Engineer: The target is hemagglutinin from Xanthomonas oryzae: MSTDTLHRNGAIVAQGQARLGLASVDNSSAGVLSAAGNFTLTAATLDNTSGRVQGGQNLTLQLSGALANQAGLVTTRNLLTLNAATVDNRNTRANALQGLQAGQLQVQAQALDNRQGQVMHPTCRRVR

The starting minibinder is: MKKEKKYEVDGDTVYVSVERLGDRVRLTIRREYNDDPDDFMEVTITVPENGLISRDDIEKSVID

Backbone model:
Amino acid sequence: MSTDTLHRNGAIVAQGQARLGLASVDNSSAGVLSAAGNFTLTAATLDNTSGRVQGGQNLTLQLSGALANQAGLVTTRNLLTLNAATVDNRNTRANALQGLQAGQLQVQAQALDNRQGQVMHPTCRRVR
Amino acid sequence: MKKEKKYEVDGDTVYVSVERLGDRVRLTIRREYNDDPDDFMEVTITVPENGLISRDDIEKSVID
């Protein structure tokens, strides 16, 4: 199910697994993208400023461009795999529900900006 | 070349390693809770050598 652009307007919640192929994703105004199982999002860009992207098991963000995650949360229970050209994880330490959080995290990018950022907050450690 | 440092935090052991992979660098931070190698969290970040700002904030996220 590919669309050109997804604009947030509240929550999109899959009861099981989800696989989305999109061009641009705007999840920025407290948007929620969630799947109860494995969640794969393929897109050019994802603006998750102040938003939440959540998987239930493994979460894969495959981006050809930028992830904007200021004040946002990207989280899953097991493995978070993030491929992007750039990752902006600045200003994600305001509370424990921000940043990039998973049992294991793998990031590949050309640039990652983590100033004032939170990656793998201690209280979000993996639980089997 | 791989370089590794070890920290002890509240009964946990934290390993921080940096490995050069051609024109990229892989930073791995692993925290083993109560020194149990089966109870851990792990972060692996692979970027070009000057692609990461700020490594100190990432390490603080794992250690805090």

All structures and binding outcomes here are computed predictions, not laboratory measurements.

With this binder as the template, what happens to engagement if we mutate aspartate 39 to histidine, isoleucine 58 to methionine and valine 62 to lysine?

Analyst: Predicted engagement is far weaker. The binder's loop residue 39 loses its salt bridge to target Arg125. In the binder's helix, Met58 keeps the old packing and Lys62 gains backbone partners on the target, but Asp57 and Ser61 lose hydrogen bonds.

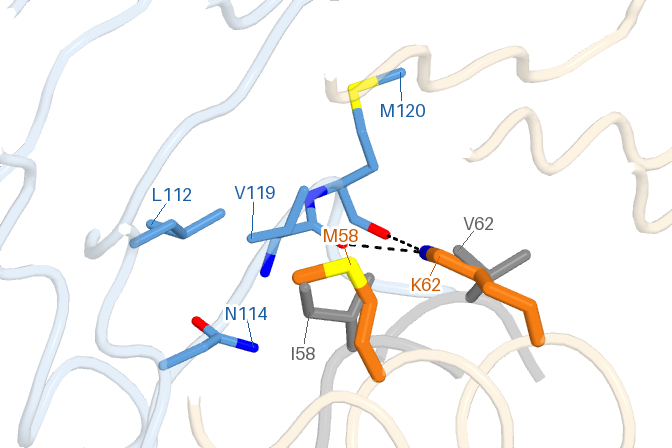
Isoleucine 58 to methionine and valine 62 to lysine near target Asn114, Val119 and Met120, with old side chains gray, new ones orange and target residues blue. The close-ups each come from a single predicted structure, whose polar contacts are dashed; the description keeps to bonds found in a majority of the models.

Engineer: Does the binder stick better with aspartate 38 to leucine, proline 48 to valine, isoleucine 53 to valine and serine 54 to threonine?

Analyst: No, predicted binding is much worse. In the template, strand residue Pro48 rests against target Gln110, and loop residue Ile53 pairs with the backbone of target Leu112 and Asn114. The new design has no reliable placement, so the cause is unclear.

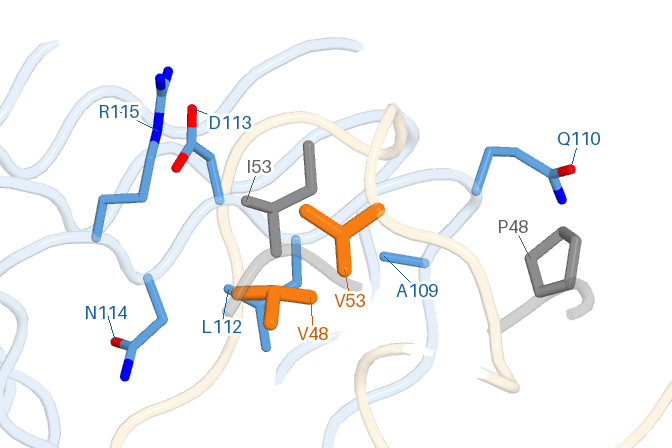
Isoleucine 53 to valine and proline 48 to valine, overlaid on the template's pose near target Gln110 and Leu112.

Engineer: Could valine 47 to proline, serine 61 to tyrosine and aspartate 64 to tyrosine boost binding?

Analyst: No, they likely reduce it sharply, and the docking is uncertain. Proline may disrupt the binder's pairing strand, while tyrosine may not fit where the small Ser61 hydrogen-bonds to target Arg93, Gly117 and Val119.

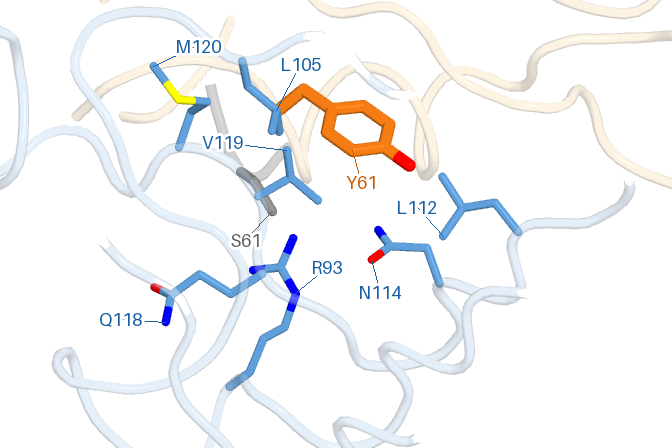
Serine 61 to tyrosine, overlaid on the template's pose near target Arg93 and Val119.

Engineer: Better, worse or tie for arginine 31 to glutamate, leucine 52 to isoleucine and aspartate 64 to leucine?

Analyst: Worse, by prediction. The binder's strand residue Glu31 gains a salt bridge to target Arg125, but loop residue 52 loosens from target Leu112, and terminal Leu64 only grazes target Pro122. The binder's Arg24 and Ser61 also lose hydrogen bonds.

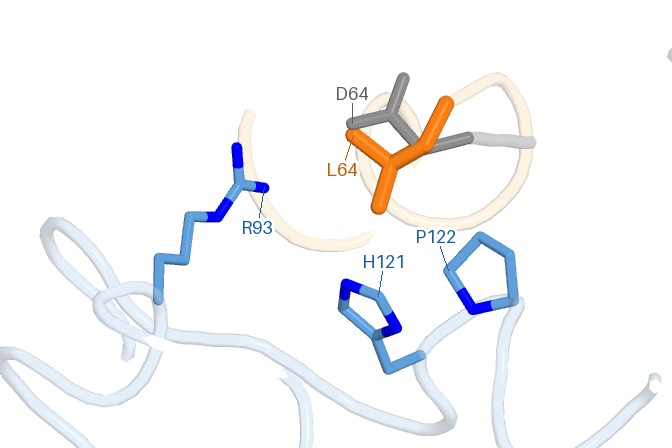
Aspartate 64 to leucine near target Arg93 and Pro122.

Engineer: What follows from valine 43 to alanine, isoleucine 45 to leucine, isoleucine 58 to phenylalanine and aspartate 64 to glutamine?

Analyst: Probably weaker engagement. On the binder's strand, the shorter Ala43 keeps target Leu105 but loses Val119 and Met120, plausibly leaving a hydrophobic gap. Leu45 preserves its contacts, while Phe58 trades target Asn114 for Leu112.

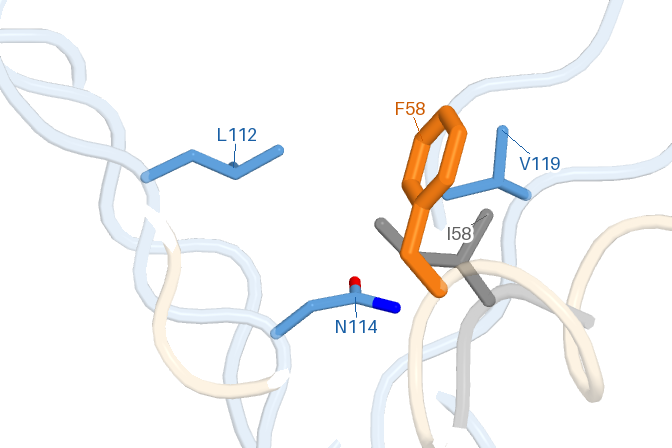
Isoleucine 58 to phenylalanine near target Leu112, Asn114 and Val119.

Engineer: Do valine 43 to isoleucine, isoleucine 45 to methionine and aspartate 57 to threonine improve the grip?

Analyst: No, modelled binding gets worse. Both strand positions keep their hydrophobic partners. Helix residue 57 shifts its hydrogen bonds from target Arg93 and Gln116 to Asn114, and the binder's Ser61 loses target Gly117 and Gln118.

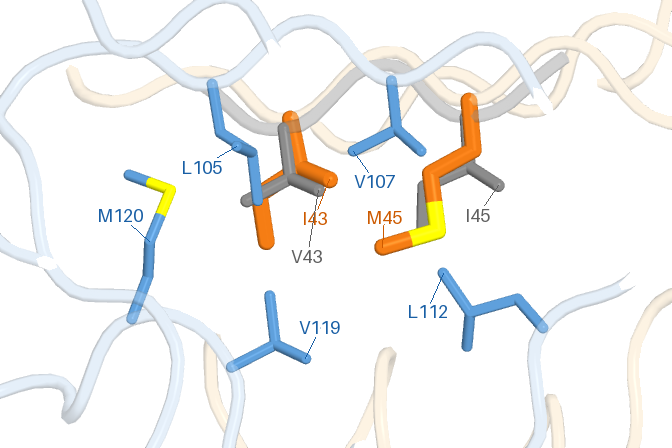
Valine 43 to isoleucine and isoleucine 45 to methionine near target Leu105, Val107 and Leu112.

Engineer: Could phenylalanine 40 to arginine, isoleucine 53 to valine and valine 62 to phenylalanine strengthen binding?

Analyst: No, they likely weaken it. Strand residue 40 stops leaning on target Gln104, and the binder's Arg24 and Ser61 lose hydrogen bonds. Val53 retains its backbone pairing, and Phe62 settles against target Met120, apparently without compensating.

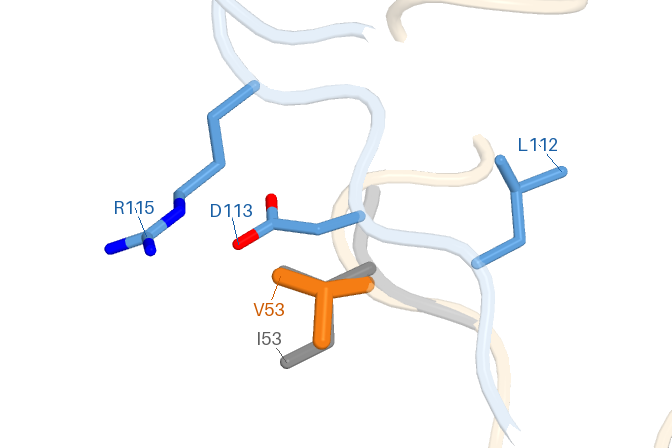
Isoleucine 53 to valine near target Leu112, Asp113 and Arg115.

Engineer: How would you tag tyrosine 33 to phenylalanine, proline 48 to alanine and serine 54 to glycine?

Analyst: Predicted better, so all three enter the template. Ala48 adds backbone pairing with target Gln110, consistent with alanine having the amide hydrogen that proline lacks. In the binder's loops, Gly54 gains a backbone hydrogen bond to target Asn114, and residue 33 moves from target Arg125 to Arg126. No single mutation can take the credit.

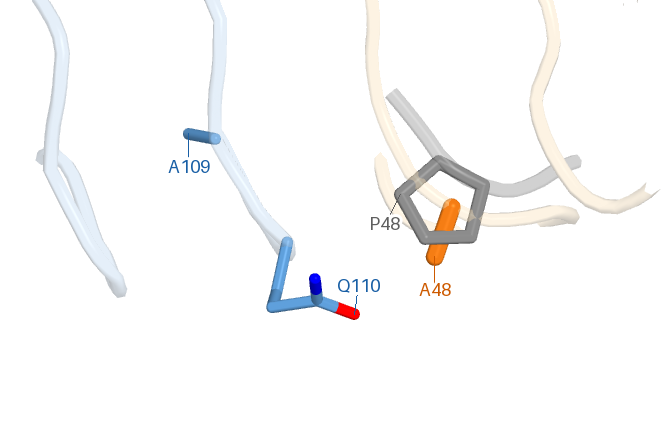
Proline 48 to alanine near target Ala109 and Gln110.

Engineer: What do you expect from arginine 31 to phenylalanine, methionine 41 to phenylalanine, glutamate 42 to methionine and serine 61 to methionine?

Analyst: Probably weaker engagement. Both phenylalanines gain packing, but strand residue 42 loses its pairing with target Gly103. Met61 lies against target Arg93 and Gln118, without serine's hydrogen bonds to target Arg93 and Val119.

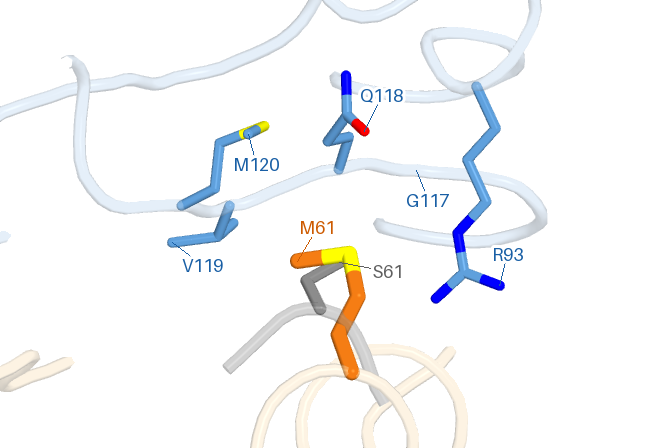
Serine 61 to methionine near target Arg93, Gln118 and Val119.

Engineer: Does it hold better with arginine 24 to leucine, aspartate 36 to serine, valine 47 to alanine and aspartate 57 to glutamate?

Analyst: No, predicted binding worsens. Glu57 keeps the hydrogen bond to target Gln116, and positions 24 and 36 have little contact to lose. Trimming strand residue 47 removes packing against target Ala111, and the binder's Gly54 loses its bond to target Asn114.

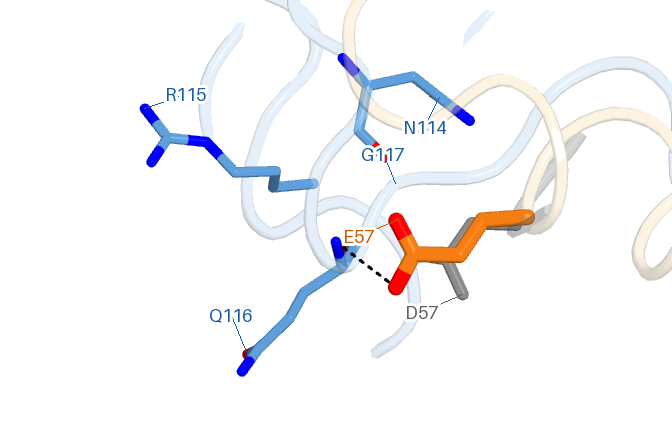
Aspartate 57 to glutamate near target Arg115 and Gln116.

Engineer: Might aspartate 38 to serine, glycine 54 to tyrosine and serine 61 to asparagine boost binding?

Analyst: No, a large drop is likely, with no trustworthy pose. The binder's Asp38 has no steady partner, but Gly54 and Ser61 both hydrogen-bond to the target, and larger side chains may crowd those sites.

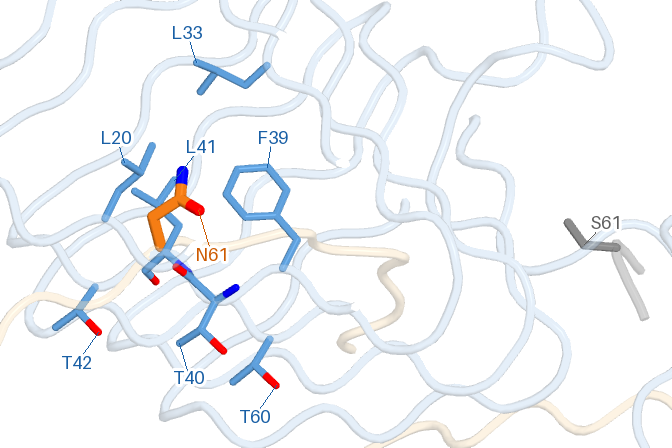
Serine 61 to asparagine, overlaid on the template's pose, with target Leu20, Leu33 and Phe39 drawn.

Engineer: Better, worse or tie for isoleucine 58 to lysine, lysine 60 to histidine, serine 61 to aspartate and aspartate 64 to glutamate?

Analyst: Far worse, as computed. The binder's helix largely lets go: residue 58 leaves target Asn114 and Val119, and Asp61 finds no steady partner. Lysine's charge probably suits that packing site poorly.

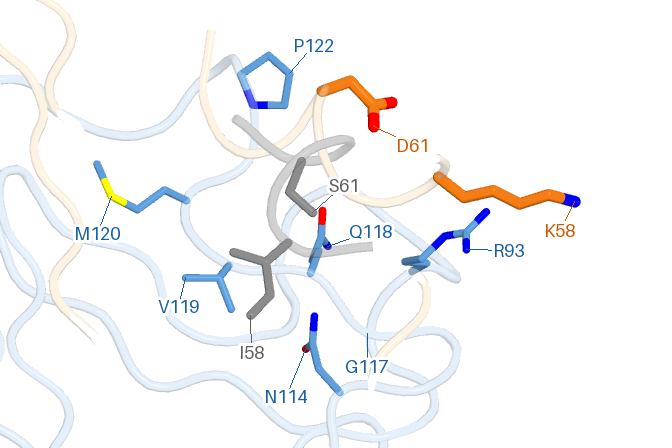
Serine 61 to aspartate and isoleucine 58 to lysine near target Arg93, Asn114 and Val119.

Engineer: What is the effect of arginine 31 to phenylalanine, methionine 41 to isoleucine and aspartate 57 to glutamine?

Analyst: Probably weaker engagement. Phe31 has no stable contact, strand residue 41 keeps target Met120 while exchanging Pro122 for Arg125, and Gln57 still bonds to target Gln116. Bonds to the backbone of target Gly103 and Val119 disappear, but the contacts don't clearly explain the decline.

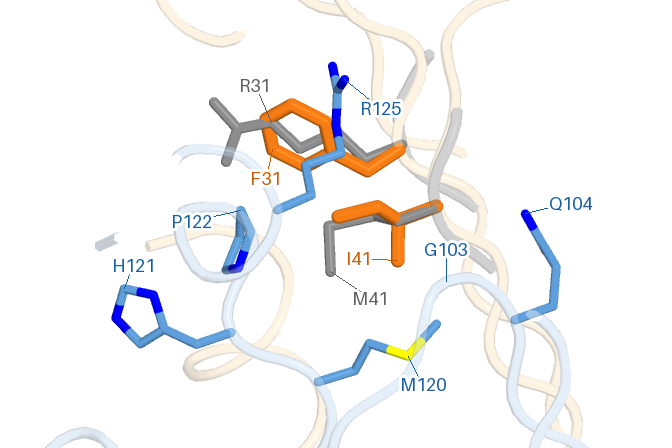
Methionine 41 to isoleucine and arginine 31 to phenylalanine near target Met120, Pro122 and Arg125.

Engineer: Do phenylalanine 33 to leucine, methionine 41 to phenylalanine and isoleucine 53 to lysine make it stick better?

Analyst: No, predicted binding stays roughly level, and the template stands. Leu33 only brushes target Arg126, while Phe41 spreads across target Gly103, Leu105, Met120 and His121. Lys53 preserves the loop's backbone pairing despite approaching the positive target Arg115.

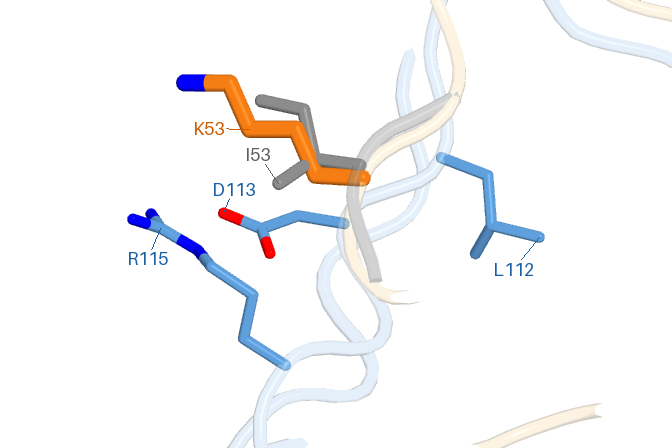
Isoleucine 53 to lysine near target Asp113 and Arg115.

Engineer: Could isoleucine 45 to valine, isoleucine 53 to lysine, lysine 60 to arginine and aspartate 64 to asparagine raise affinity?

Analyst: Yes, they likely do, and all four join the template. Val45 still contacts target Val107 and Leu112, Lys53 keeps the pairing, Arg60 remains near target Arg93, and Asn64 is peripheral. These nearly unchanged contacts don't explain the gain.

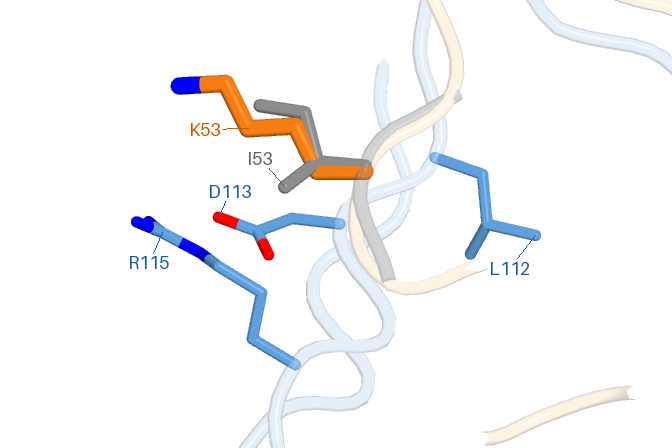
Isoleucine 53 to lysine beside target Leu112, Asp113 and Arg115.

Engineer: How would you tag arginine 24 to valine, arginine 31 to methionine, phenylalanine 33 to glutamate and serine 61 to isoleucine?

Analyst: Predicted far worse, with no dependable docking. The mutations remove side chains that, in this template, hydrogen-bond to target Ala109, lie against target Arg125 and hydrogen-bond to target Arg93 and Val119. Which loss matters most is unresolved.

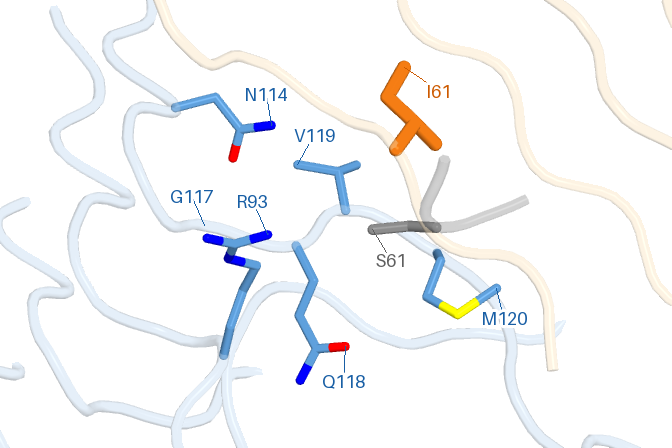
Serine 61 to isoleucine, overlaid on the template's pose near target Arg93 and Val119.

Engineer: What happens with glutamate 8 to lysine, methionine 41 to valine and threonine 44 to isoleucine?

Analyst: Probably stronger engagement, so the template takes all three. Ile44 keeps its strand pairing with target Leu105 and Val107 and adds packing against Gln106, plausibly through its larger nonpolar surface. Val41 keeps target Met120 and swaps Pro122 for Arg125. Position 8, in the binder's first strand, makes no steady target contact either way.

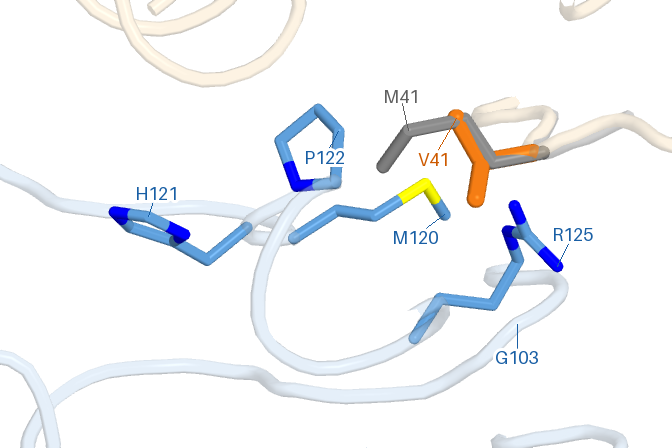
Methionine 41 to valine near target Met120, Pro122 and Arg125.

Engineer: Is binding better with aspartate 39 to arginine, glycine 54 to tyrosine, aspartate 57 to histidine and arginine 60 to tyrosine?

Analyst: No, it is predicted to be much worse. Arg39 replaces the salt bridge to target Arg125 with a like-charge encounter. Positions 54 and 57 lose their hydrogen bonds, Tyr60 leaves target Arg93, and the binder's Phe33 comes off target Arg125 and Arg126.

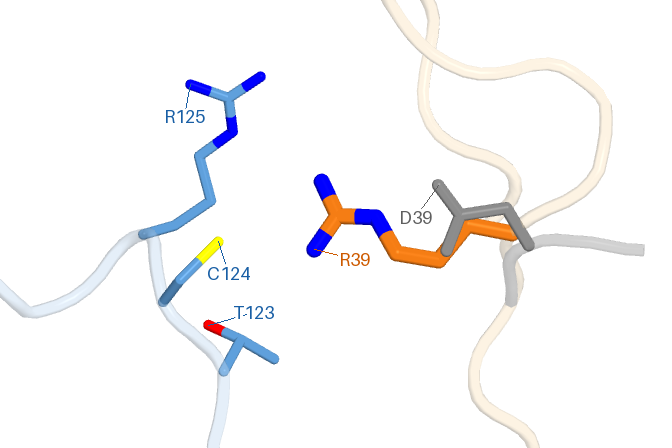
Aspartate 39 to arginine near target Arg125.

Engineer: Could arginine 31 to phenylalanine, glutamate 42 to valine, valine 43 to isoleucine and leucine 52 to methionine boost binding?

Analyst: No, they likely reduce it greatly. Phe31 finds no steady partner, Val42 touches target Gln104 but loses pairing with Gly103, and Ile43 exchanges target Leu105 for Val119. Met52 scarcely reaches target Leu112. Several small packing losses may add up.

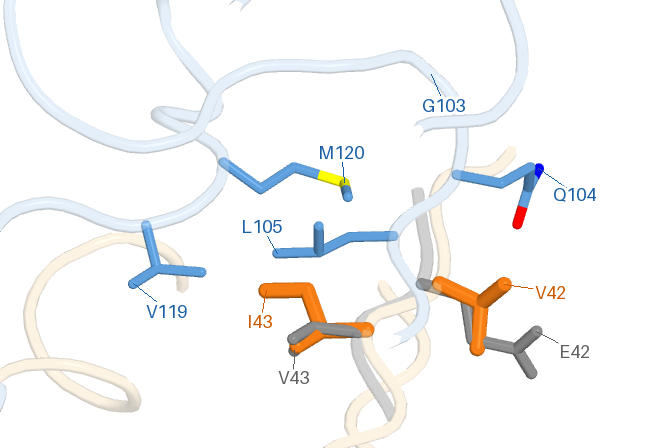
Glutamate 42 to valine and valine 43 to isoleucine near target Gly103, Leu105 and Val119.

Engineer: Which design is best overall?

Analyst: The template that gained Lys8, Val41 and Ile44. It is predicted to bind far better than the start, with a confidently modelled interface.

Its sequence is: MKKEKKYKVDGDTVYVSVERLGDRVRLTIRREFNDDPDDFVEVIVTVAENGLKGRDDIERSVIN

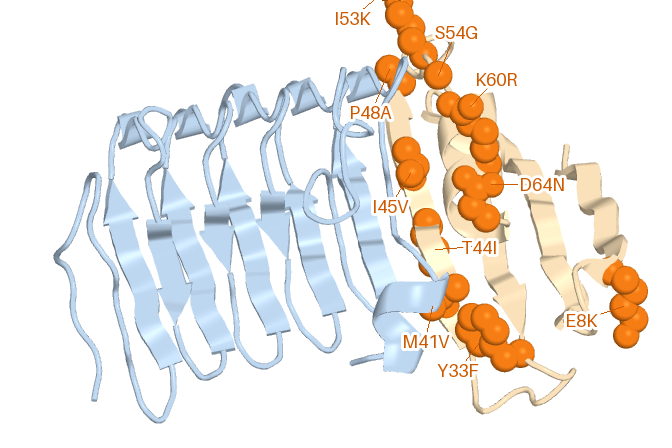
The whole final complex, with the target pale blue, the binder pale orange and side chains that differ from the start as orange spheres.

Engineer: What does this target want from a binder?

Analyst: The predictions favor backbone pairing along target Gly103 to Asn114, supplied by binder positions 42, 44, 46, 48, 51 and 53. They favor compact hydrophobic side chains at binder 41, 43, 45 and 47, isoleucine at 44 and 58, leucine at 52, and small residues at 48 and 54. The binder's Phe40 covers target Gln104, while its Phe33 and acidic Asp39 meet target Arg125. In the binder's helix, Asp57 and the small, polar Ser61 provide hydrogen bonds to target Gln116, Arg93 and Val119.

Every design that replaces binder Asp39, Val43, Leu52, Asp57, Ile58 or Ser61 is predicted to bind less well, though each carries other mutations too. The predictions argue against proline in the pairing strand, bulk at 54 or 61, positive charge at 39 or 58, and trading existing hydrogen bonds for extra packing.